# Reading a minibinder's interface, swap by swap

The target is a plasmid pRiA4b Orf3-like domain-containing protein from Flavobacteriales, or possibly one domain of it, and the design is a 70-residue minibinder.

Target sequence: MLLKFRIILNVKEDVLRDIIIDSNIKLIQFSRVISNAFGFDSSEISTFHYSNQDWEQLDEIKIFKIDDDDEIMDNVPISNFFISEGDKLIFIYDFLNYWTFFVELYDLDDIKKIDKDFNILNSIGEVPDKPPSNIFDSTKDSNDIEFDDNYTD

Starting design: QTLEELRAELEELIRELKAVMEDSGDEEKVRRYLRRIKEVLPKVAEANAEGFKRMRERANAVRRRYRRAQ

The predicted pose of the binder on its target:
């Protein structure tokens, strides 16, 4: 089964990719597909979070082992996380820059094969040179106020 | 606990991580700073409920703005 995703980068500009990918791909491979679709080389540490219809950043889904007792889900197929239209995860790439992606399953396709691991169906915008200085404040109009902006999950 | 304190801690940790990566890239030190950063980030996000709410609203607007491929 093929899955169609809309993936939105959390920056002030409109930056997104729509992709089609096999539902059996592993979560670690999916992390590389996301980062490569935006032009990253997948060399940095990344992680996922559960999310909901309101894009809340919920519990972590670890794909990289930092502590010895970390339980990682790198080899779990994405079909375990994306079952129905509207299912969402948050993906975070590079903890130095904290590039944050909103990942939504928007369609399920019964086409069993694509010749590649994935295809890009739509591409809007380019990743800016640097992330916003306040990545939790997505509005440019509000100015960067050193202590007035509160961060939230 | 305060947003100001949490943000200062995060900025210090990121600065120290960058220094280790530029100097030696010692994996054990890198993991230690990454662990600390991962512990602080959710607290910063929670303290900034209004900022995160605006980001979520923006993501939904962008999500709808462009026609989806069939």
């Amino acid at each position: 089964m093929l899955l169609k995703f809309r993936i939105i980068l959390n920056v002030k500009e409109d930056v997104l990719r729509d992709i089609i990918i096999d539902s059996n791909i592993k979560l670690i491979q999916f992390s590389r597909v996301i980062s490569n679709a935006f032009g990253f080389d997948s060399s940095e540490i990344s992680t996922f979070h559960y999310s909901n219809q309101d894009w809340e950043q919920l519990d972590e889904i670890k794909i990289f082992k930092i502590d010895d007792d970390d339980e990682i889900m790198d080899n779990v197929p994405i079909s375990n996380f994306f079952i129905s239209e509207g299912d969402k995860l948050i993906f975070i790439y590079d903890f130095l820059n904290y590039w944050t992606f909103f990942v939504e399953l928007y369609d399920l396709d019964d086409i069993k094969k694509i010749d590649k691991d994935f295809n890009i169906l739509n591409s809007i915008g380019e990743v800016p040179d640097k992330p916003p200085s306040n990545i939790f404040d997505s509005t440019k109009d509000s100015n960067d106020i050193e202590f007035d902006d509160n961060y939230t999950d | 606990q305060t947003l100001e304190e949490l943000r200062a801690e995060l900025e210090e940790l990121i600065r120290e991580l960058k220094a280790v990566m530029e100097d030696s890239g010692d994996e054990e030190k890198v993991r230690r700073y990454l662990r600390r950063i991962k512990e602080v980030l959710p607290k910063v996000a929670e303290a900034n409920a209004e900022g995160f709410k605006r980001m979520r609203e923006r993501a939904n607007a962008v999500r709808r703005r462009y026609r989806r491929a069939q």

The binder meets the target with three helices and a tail. On helix 1, I14, L17, K18 and M21 gather around the target's L96. Helix 2 lies against target loops carrying I45, I66, F95 and F136. Helix 3 reaches past the target's W55 onto its strands, where the tail continues with backbone hydrogen bonds.

All structures and binding effects here come from computation, with nothing measured. Each mutant is compared with the template, meaning the best design so far. Residues belong to the binder unless marked as the target's.

## 1. Y66H

What is the expected binding outcome of Y66H?

Prediction: Probably unchanged binding.

In the tail, Y66 hydrogen-bonds to the target's D14, makes a backbone hydrogen bond with target R6, and rests against target L16 and I124. Histidine, another ring able to hydrogen-bond, does all the same jobs. The pose shifts and R58 gains a hydrogen bond to target N10, with no clear benefit. The starting design remains the template.

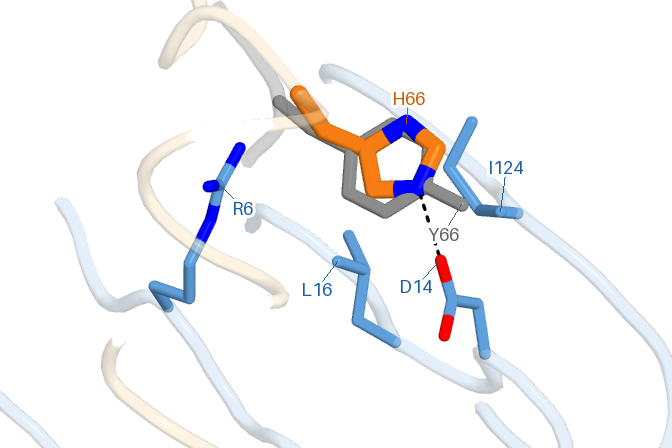
Y66H beside target R6, D14, L16 and I124, with the old side chain in gray, the new one in orange and target residues in blue. The close-ups each come from a single predicted structure, whose polar contacts are dashed; only those that persist from model to model count as bonds in the text.

## 2. M55T/Y66E

Is M55T/Y66E enhancing, neutral or detrimental to affinity?

Prediction: Strongly detrimental.

In the template, M55 on helix 3 touches the target's N10 and I135. The mutant cannot be placed reliably, so its contacts are unknown. Threonine may be too short to replace methionine, and glutamate would trade a ring for negative charge near target D14. Neither swap can be singled out, and both are dropped.

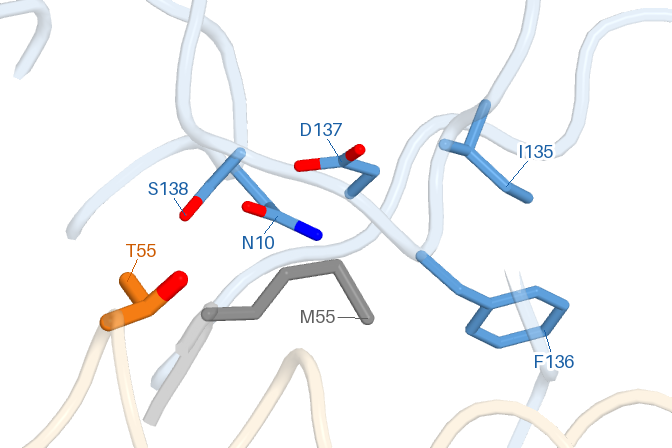
M55T laid onto the earlier design's pose, near target N10, I135 and F136.

## 3. R67Y

Is there any binding penalty from R67Y?

Prediction: None, and no bonus either.

This tail position makes a backbone hydrogen bond with the target's R6 as either arginine or tyrosine, which may be why the side chain matters little. The binder shifts and N48 finds the backbone of target I135, but the template stays as it is.

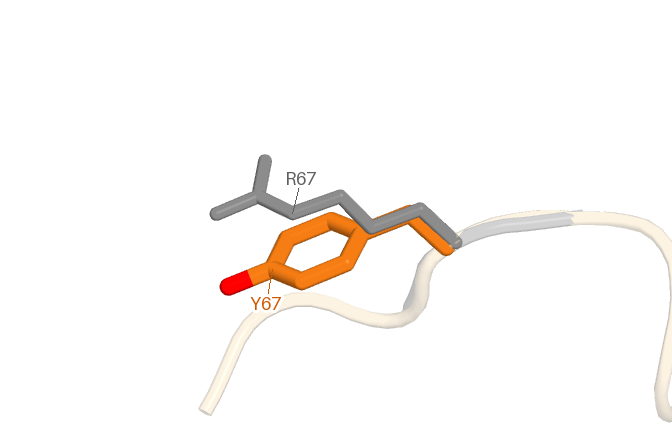
R67Y, with no target residue close enough to be drawn.

## 4. K38F

What should K38F do to the strength of binding, if anything?

Prediction: Probably strengthen it.

K38 on helix 2 forms a salt bridge with the target's E60 and leans on target I66 and F95. Phenylalanine gives up the charge pair but still touches those residues, adding target T47 and F64. This largely hydrophobic patch seems to favor a broad ring over a salt bridge. As the pose adjusts, helix 1 gains too: E11 meets target L96, I14 target F95, and L17 target I45. K38F enters the template.

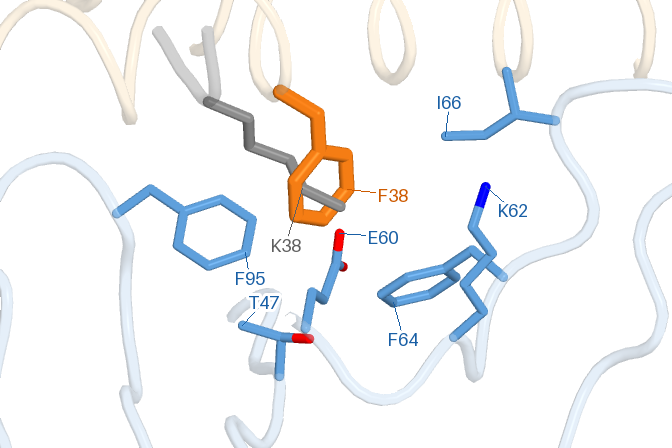
K38F among target T47, E60, F64, I66 and F95.

## 5. F38K/Y66E

Relative to the template, is F38K/Y66E a tighter or a looser binder?

Prediction: Looser.

Lysine recovers its salt bridge to the target's E60 but leaves target T47, F64 and F95. E66 pairs with target R6, abandoning tyrosine's contacts with target D14, L16 and I124. Undoing K38F probably contributes to the loss, though this comparison cannot divide the cost between the swaps. Neither is kept.

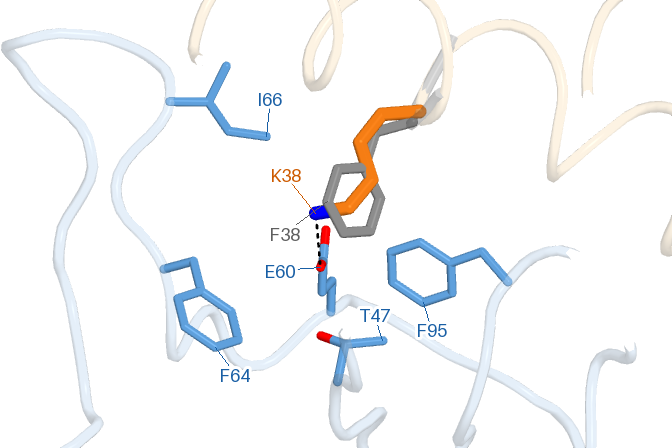
F38K with target T47, E60, F64, I66 and F95.

## 6. Y66H

How does Y66H change affinity with F38 in place?

Prediction: Probably raises it.

Histidine again preserves tyrosine's contacts with the target's R6, D14, L16 and I124. Nearby, V62 settles against target D14 and A69 against target D18, while R63 loses a backbone hydrogen bond to target R6. These small exchanges do not clearly explain the gain. The same swap is neutral in the starting design, so its value appears to depend on context. H66 joins F38 in the template.

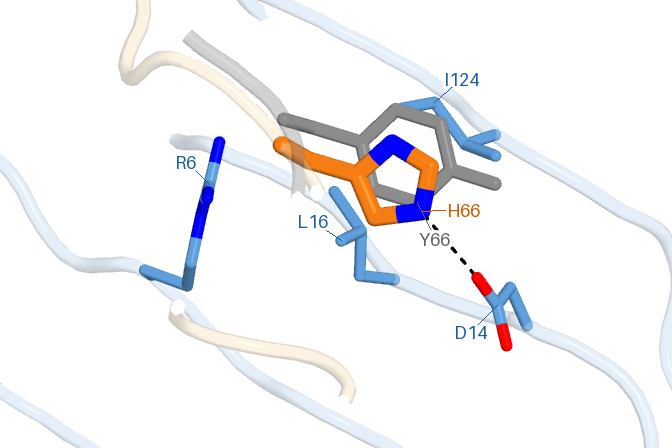
Y66H surrounded by target R6, D14, L16 and I124.

## 7. R7F

What binding outcome is expected from R7F?

Prediction: Probably diminished binding.

On helix 1, both arginine and phenylalanine touch the target's F136. In the mutant, however, L10 loses that residue, and V44 loses both it and target I135. The new ring may disturb how this target loop sits against the binder, so pairing two aromatics need not help. The template keeps R7.

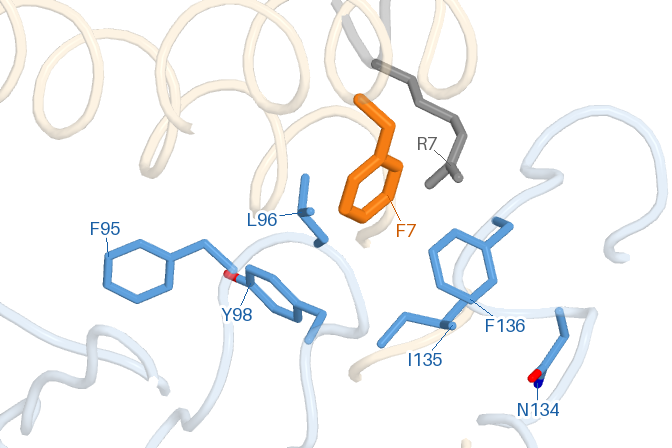
R7F near target F95, L96, I135 and F136.

## 8. F52L

Would F52L count as enhancing, neutral or detrimental?

Prediction: Detrimental.

F52 on helix 3 spans the target's Q57, Y98 and I135. Leucine only grazes the first of these, and R56 also loses contact with target E56. Leucine is still hydrophobic, but it apparently lacks the reach to bridge these separate loops. F52 stays.

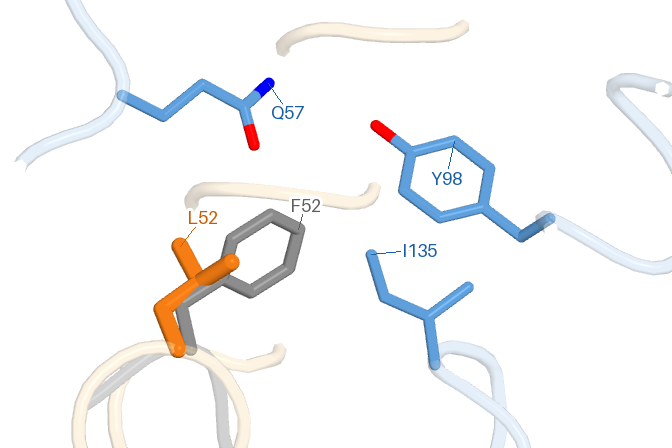
F52L facing target Q57, Y98 and I135.

## 9. K18R

Does K18R carry any binding penalty?

Prediction: Yes, a penalty.

In the current template, K18 on helix 1 forms a salt bridge with the target's E44. Arginine keeps that bridge, and R54 picks up a contact with target K140, so the contacts leave the decline unexplained. Lysine is retained.

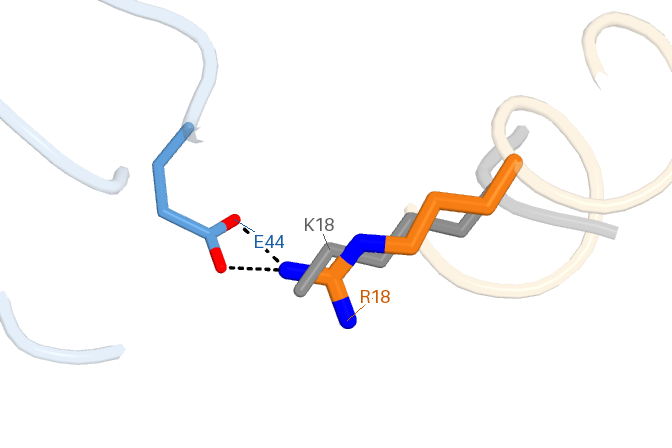
K18R next to target E44.

## 10. A61E

What, if anything, would A61E do to binding strength?

Prediction: Probably nothing.

Position 61 lies on helix 3, where neither alanine nor glutamate makes lasting contact with the target. The added charge presumably has nothing close enough to attract or repel across the interface. The swap is not carried forward.

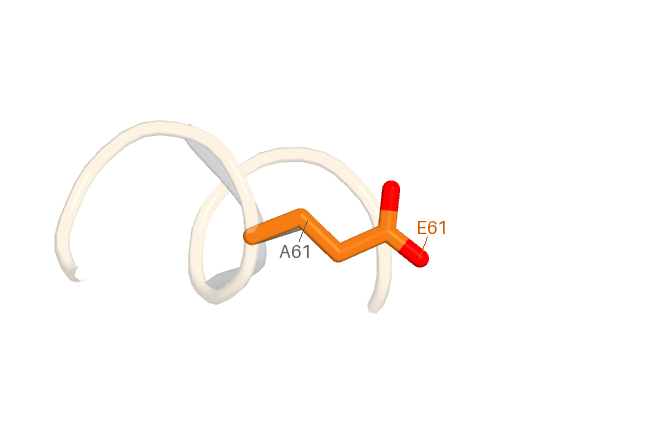
A61E, with no target residue near enough to show.

## 11. L17Y/R58V

Does L17Y/R58V bind more tightly or more loosely than the template?

Prediction: More loosely.

L17 on helix 1 rests on the target's I45, whereas the bulkier tyrosine finds no stable partner. On helix 3, position 58 only brushes the loop around target V11, before and after. N60 also loses its hydrogen bond to target W55, and R63 its packing against target E104. Either swap could be responsible, and both are discarded.

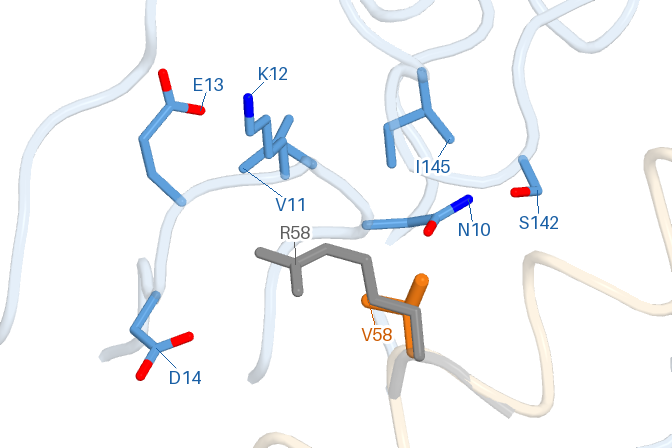
R58V alongside target N10, V11, K12 and D14.

## 12. H66R

How does H66R affect affinity for the target?

Prediction: Probably lowers it sharply.

Arginine forms a salt bridge with the target's D14 and touches target I8 and L16. It also loses target I124 and the backbone hydrogen bond to target R6, whose positive charge now lies close to its own. With opposite charges flanking the site, a largely neutral, hydrogen-bonding ring seems to fit better than a flexible charged chain. H66 stays.

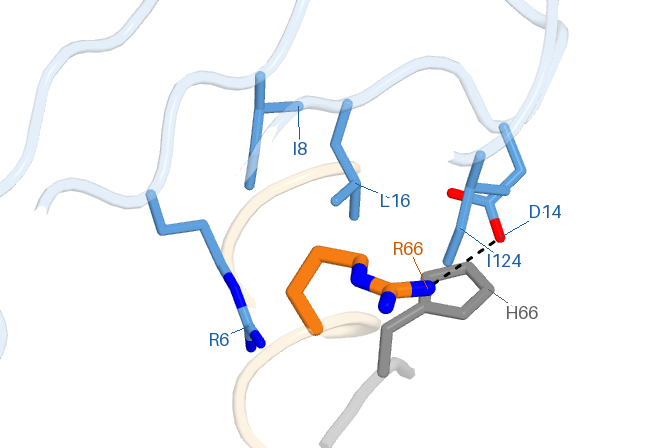
H66R amid target R6, I8, D14, L16 and I124.

## 13. F38L

What is the likely outcome of F38L for binding?

Prediction: Probably much diminished binding.

Leucine touches the target's I66 and F95 but falls short of target T47, E60 and F64, which the ring reaches. Taken with the lysine result, this suggests that the site rewards phenylalanine's size and flat shape, beyond hydrophobicity alone. R31 also loses its salt bridge to target D68. The template keeps F38.

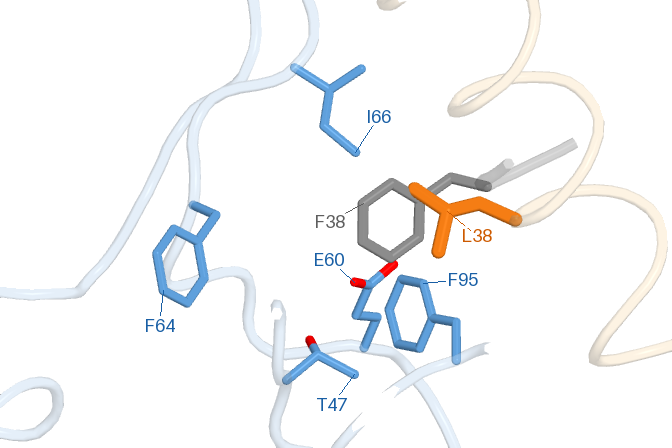
F38L beside target T47, E60, F64, I66 and F95.

## 14. R58T/A69I

Is the effect of R58T/A69I enhancing, neutral or detrimental?

Prediction: Detrimental.

Threonine at 58, like arginine, only skims the target. In the tail, A69 makes backbone hydrogen bonds with the target's D18 and Y106. Isoleucine keeps the latter and reaches target N122, but loses target D18 altogether. A branched side chain may keep the tail from lying close, although neither swap is tested alone. Both are dropped.

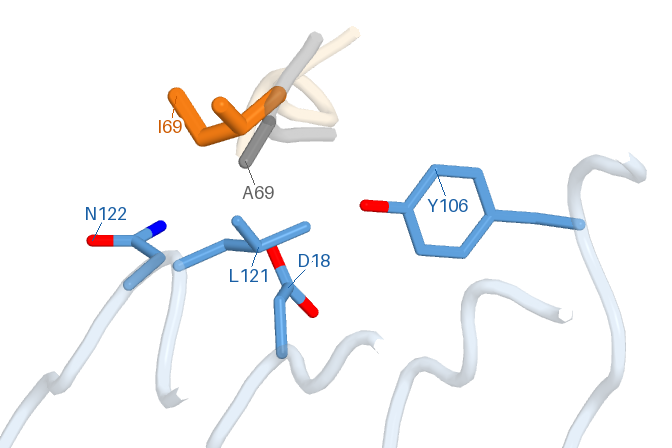
A69I with target D18, Y106, L121 and N122.

## 15. E11D

Any binding penalty from E11D?

Prediction: Yes, a large one.

E11 on helix 1 lies against the target's L96. Aspartate has the same charge but is one carbon shorter, and hardly reaches it. Elsewhere, L10 leaves target F136, R31 loses its salt bridge to target D68, and R35 its hydrogen bond to the backbone of target I66. Glutamate's length may help seat the wider interface, and E11 remains.

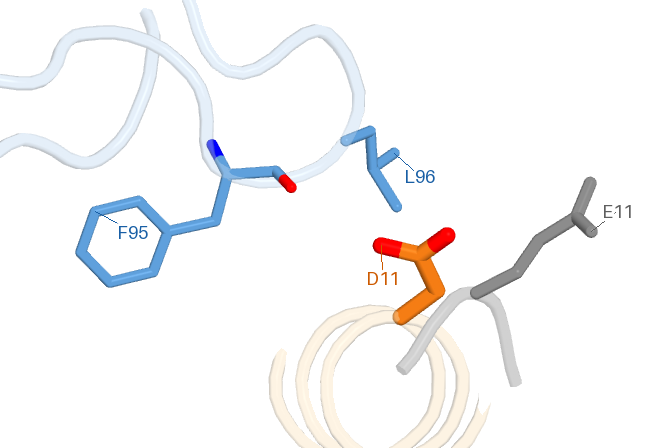
E11D near target F95 and L96.

## 16. V44A

What would you expect V44A to do to binding strength?

Prediction: Probably weaken it.

V44 on helix 2 sits against the target's I135 and F136. Alanine still touches both, so no lost partner accounts for the result. Its single methyl group plausibly covers less of this hydrophobic surface. Valine is kept.

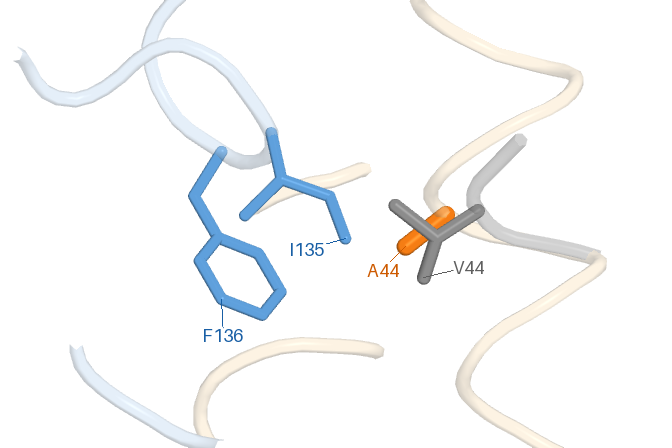
V44A against target I135 and F136.

## 17. L17K

Compared with the template, is L17K a tighter or a looser binder?

Prediction: Much looser.

Lysine keeps only a trace of leucine's contact with the target's I45. Helix 2 is affected as well: F38 loses target F64, and R31 and R35 lose polar links to target D68 and I66, respectively. Since tyrosine also fails to hold target I45, a compact nonpolar side chain seems the best match. L17 stays.

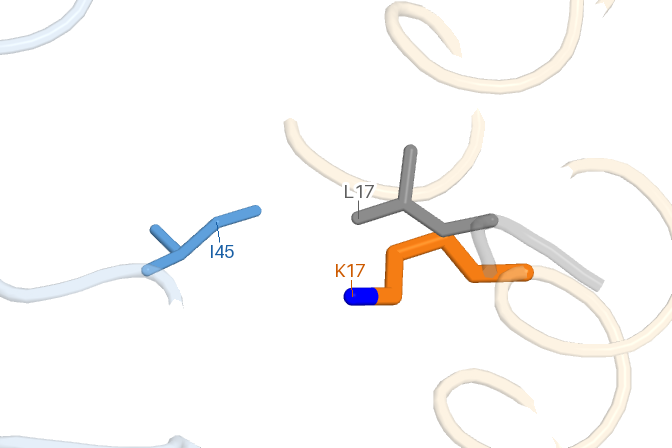
L17K beside target I45.

## 18. N60Q/R67Y

How does N60Q/R67Y change affinity for the target?

Prediction: Probably raises it.

N60 on helix 3 hydrogen-bonds to the target's W55. The longer glutamine lies against that tryptophan and bonds to the backbone of target D54 instead. Meanwhile the tail gives up contacts: Y67 only grazes target R6, R68 loses its salt bridge to target E104, and A69 leaves target D18.

R67Y alone is neutral in the starting design, which hints at a role for glutamine, but the different background leaves the credit unsettled. Both swaps enter the template.

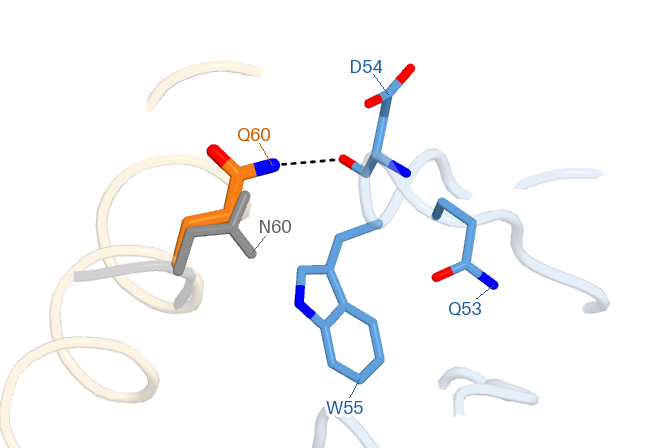
N60Q next to target Q53, D54 and W55.

## What this target wants from a binder

The best design overall is K38F/N60Q/Y66H/R67Y. It is predicted to bind far better than the start, and its interface is modelled with confidence.

Final sequence: QTLEELRAELEELIRELKAVMEDSGDEEKVRRYLRRIFEVLPKVAEANAEGFKRMRERAQAVRRRHYRAQ

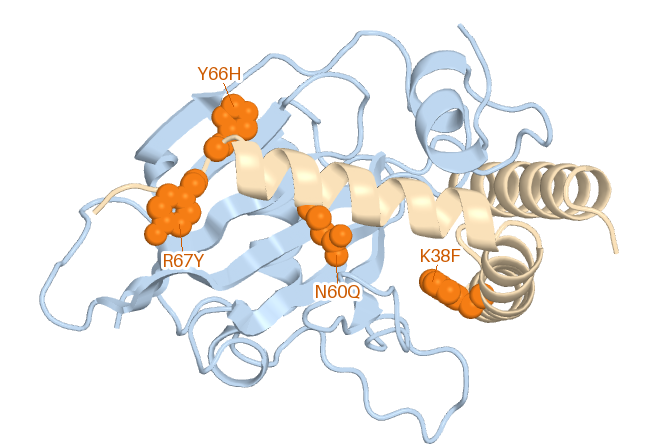
The whole final complex, with the target in pale blue, the binder in pale orange and the side chains that differ from the start as orange spheres.

The predictions favor broad hydrophobic coverage of the target's loops. That means an aromatic ring at binder position 38 for the patch around target F64 and F95, and another at 52 to span target Q57, Y98 and I135. Leucine at 17 suits target I45, valine at 44 suits target F136, and glutamate at 11 has the length to reach target L96.

On the target's strands, they favor a hydrogen-bonding ring at binder position 66, beside target D14, with histidine preferred once F38 is present. Q60 against target W55 is favored in combination with Y67, and lysine at 18 is the preferred partner for target E44.

The predictions argue against shrinking the side chains at 11, 38, 44 and 52, putting lysine at 17 or arginine at 66, and placing phenylalanine at 7. Even swaps that preserve charge or hydrophobicity can cost predicted affinity here, and a new salt bridge appears to be a poor trade for a ring that fits.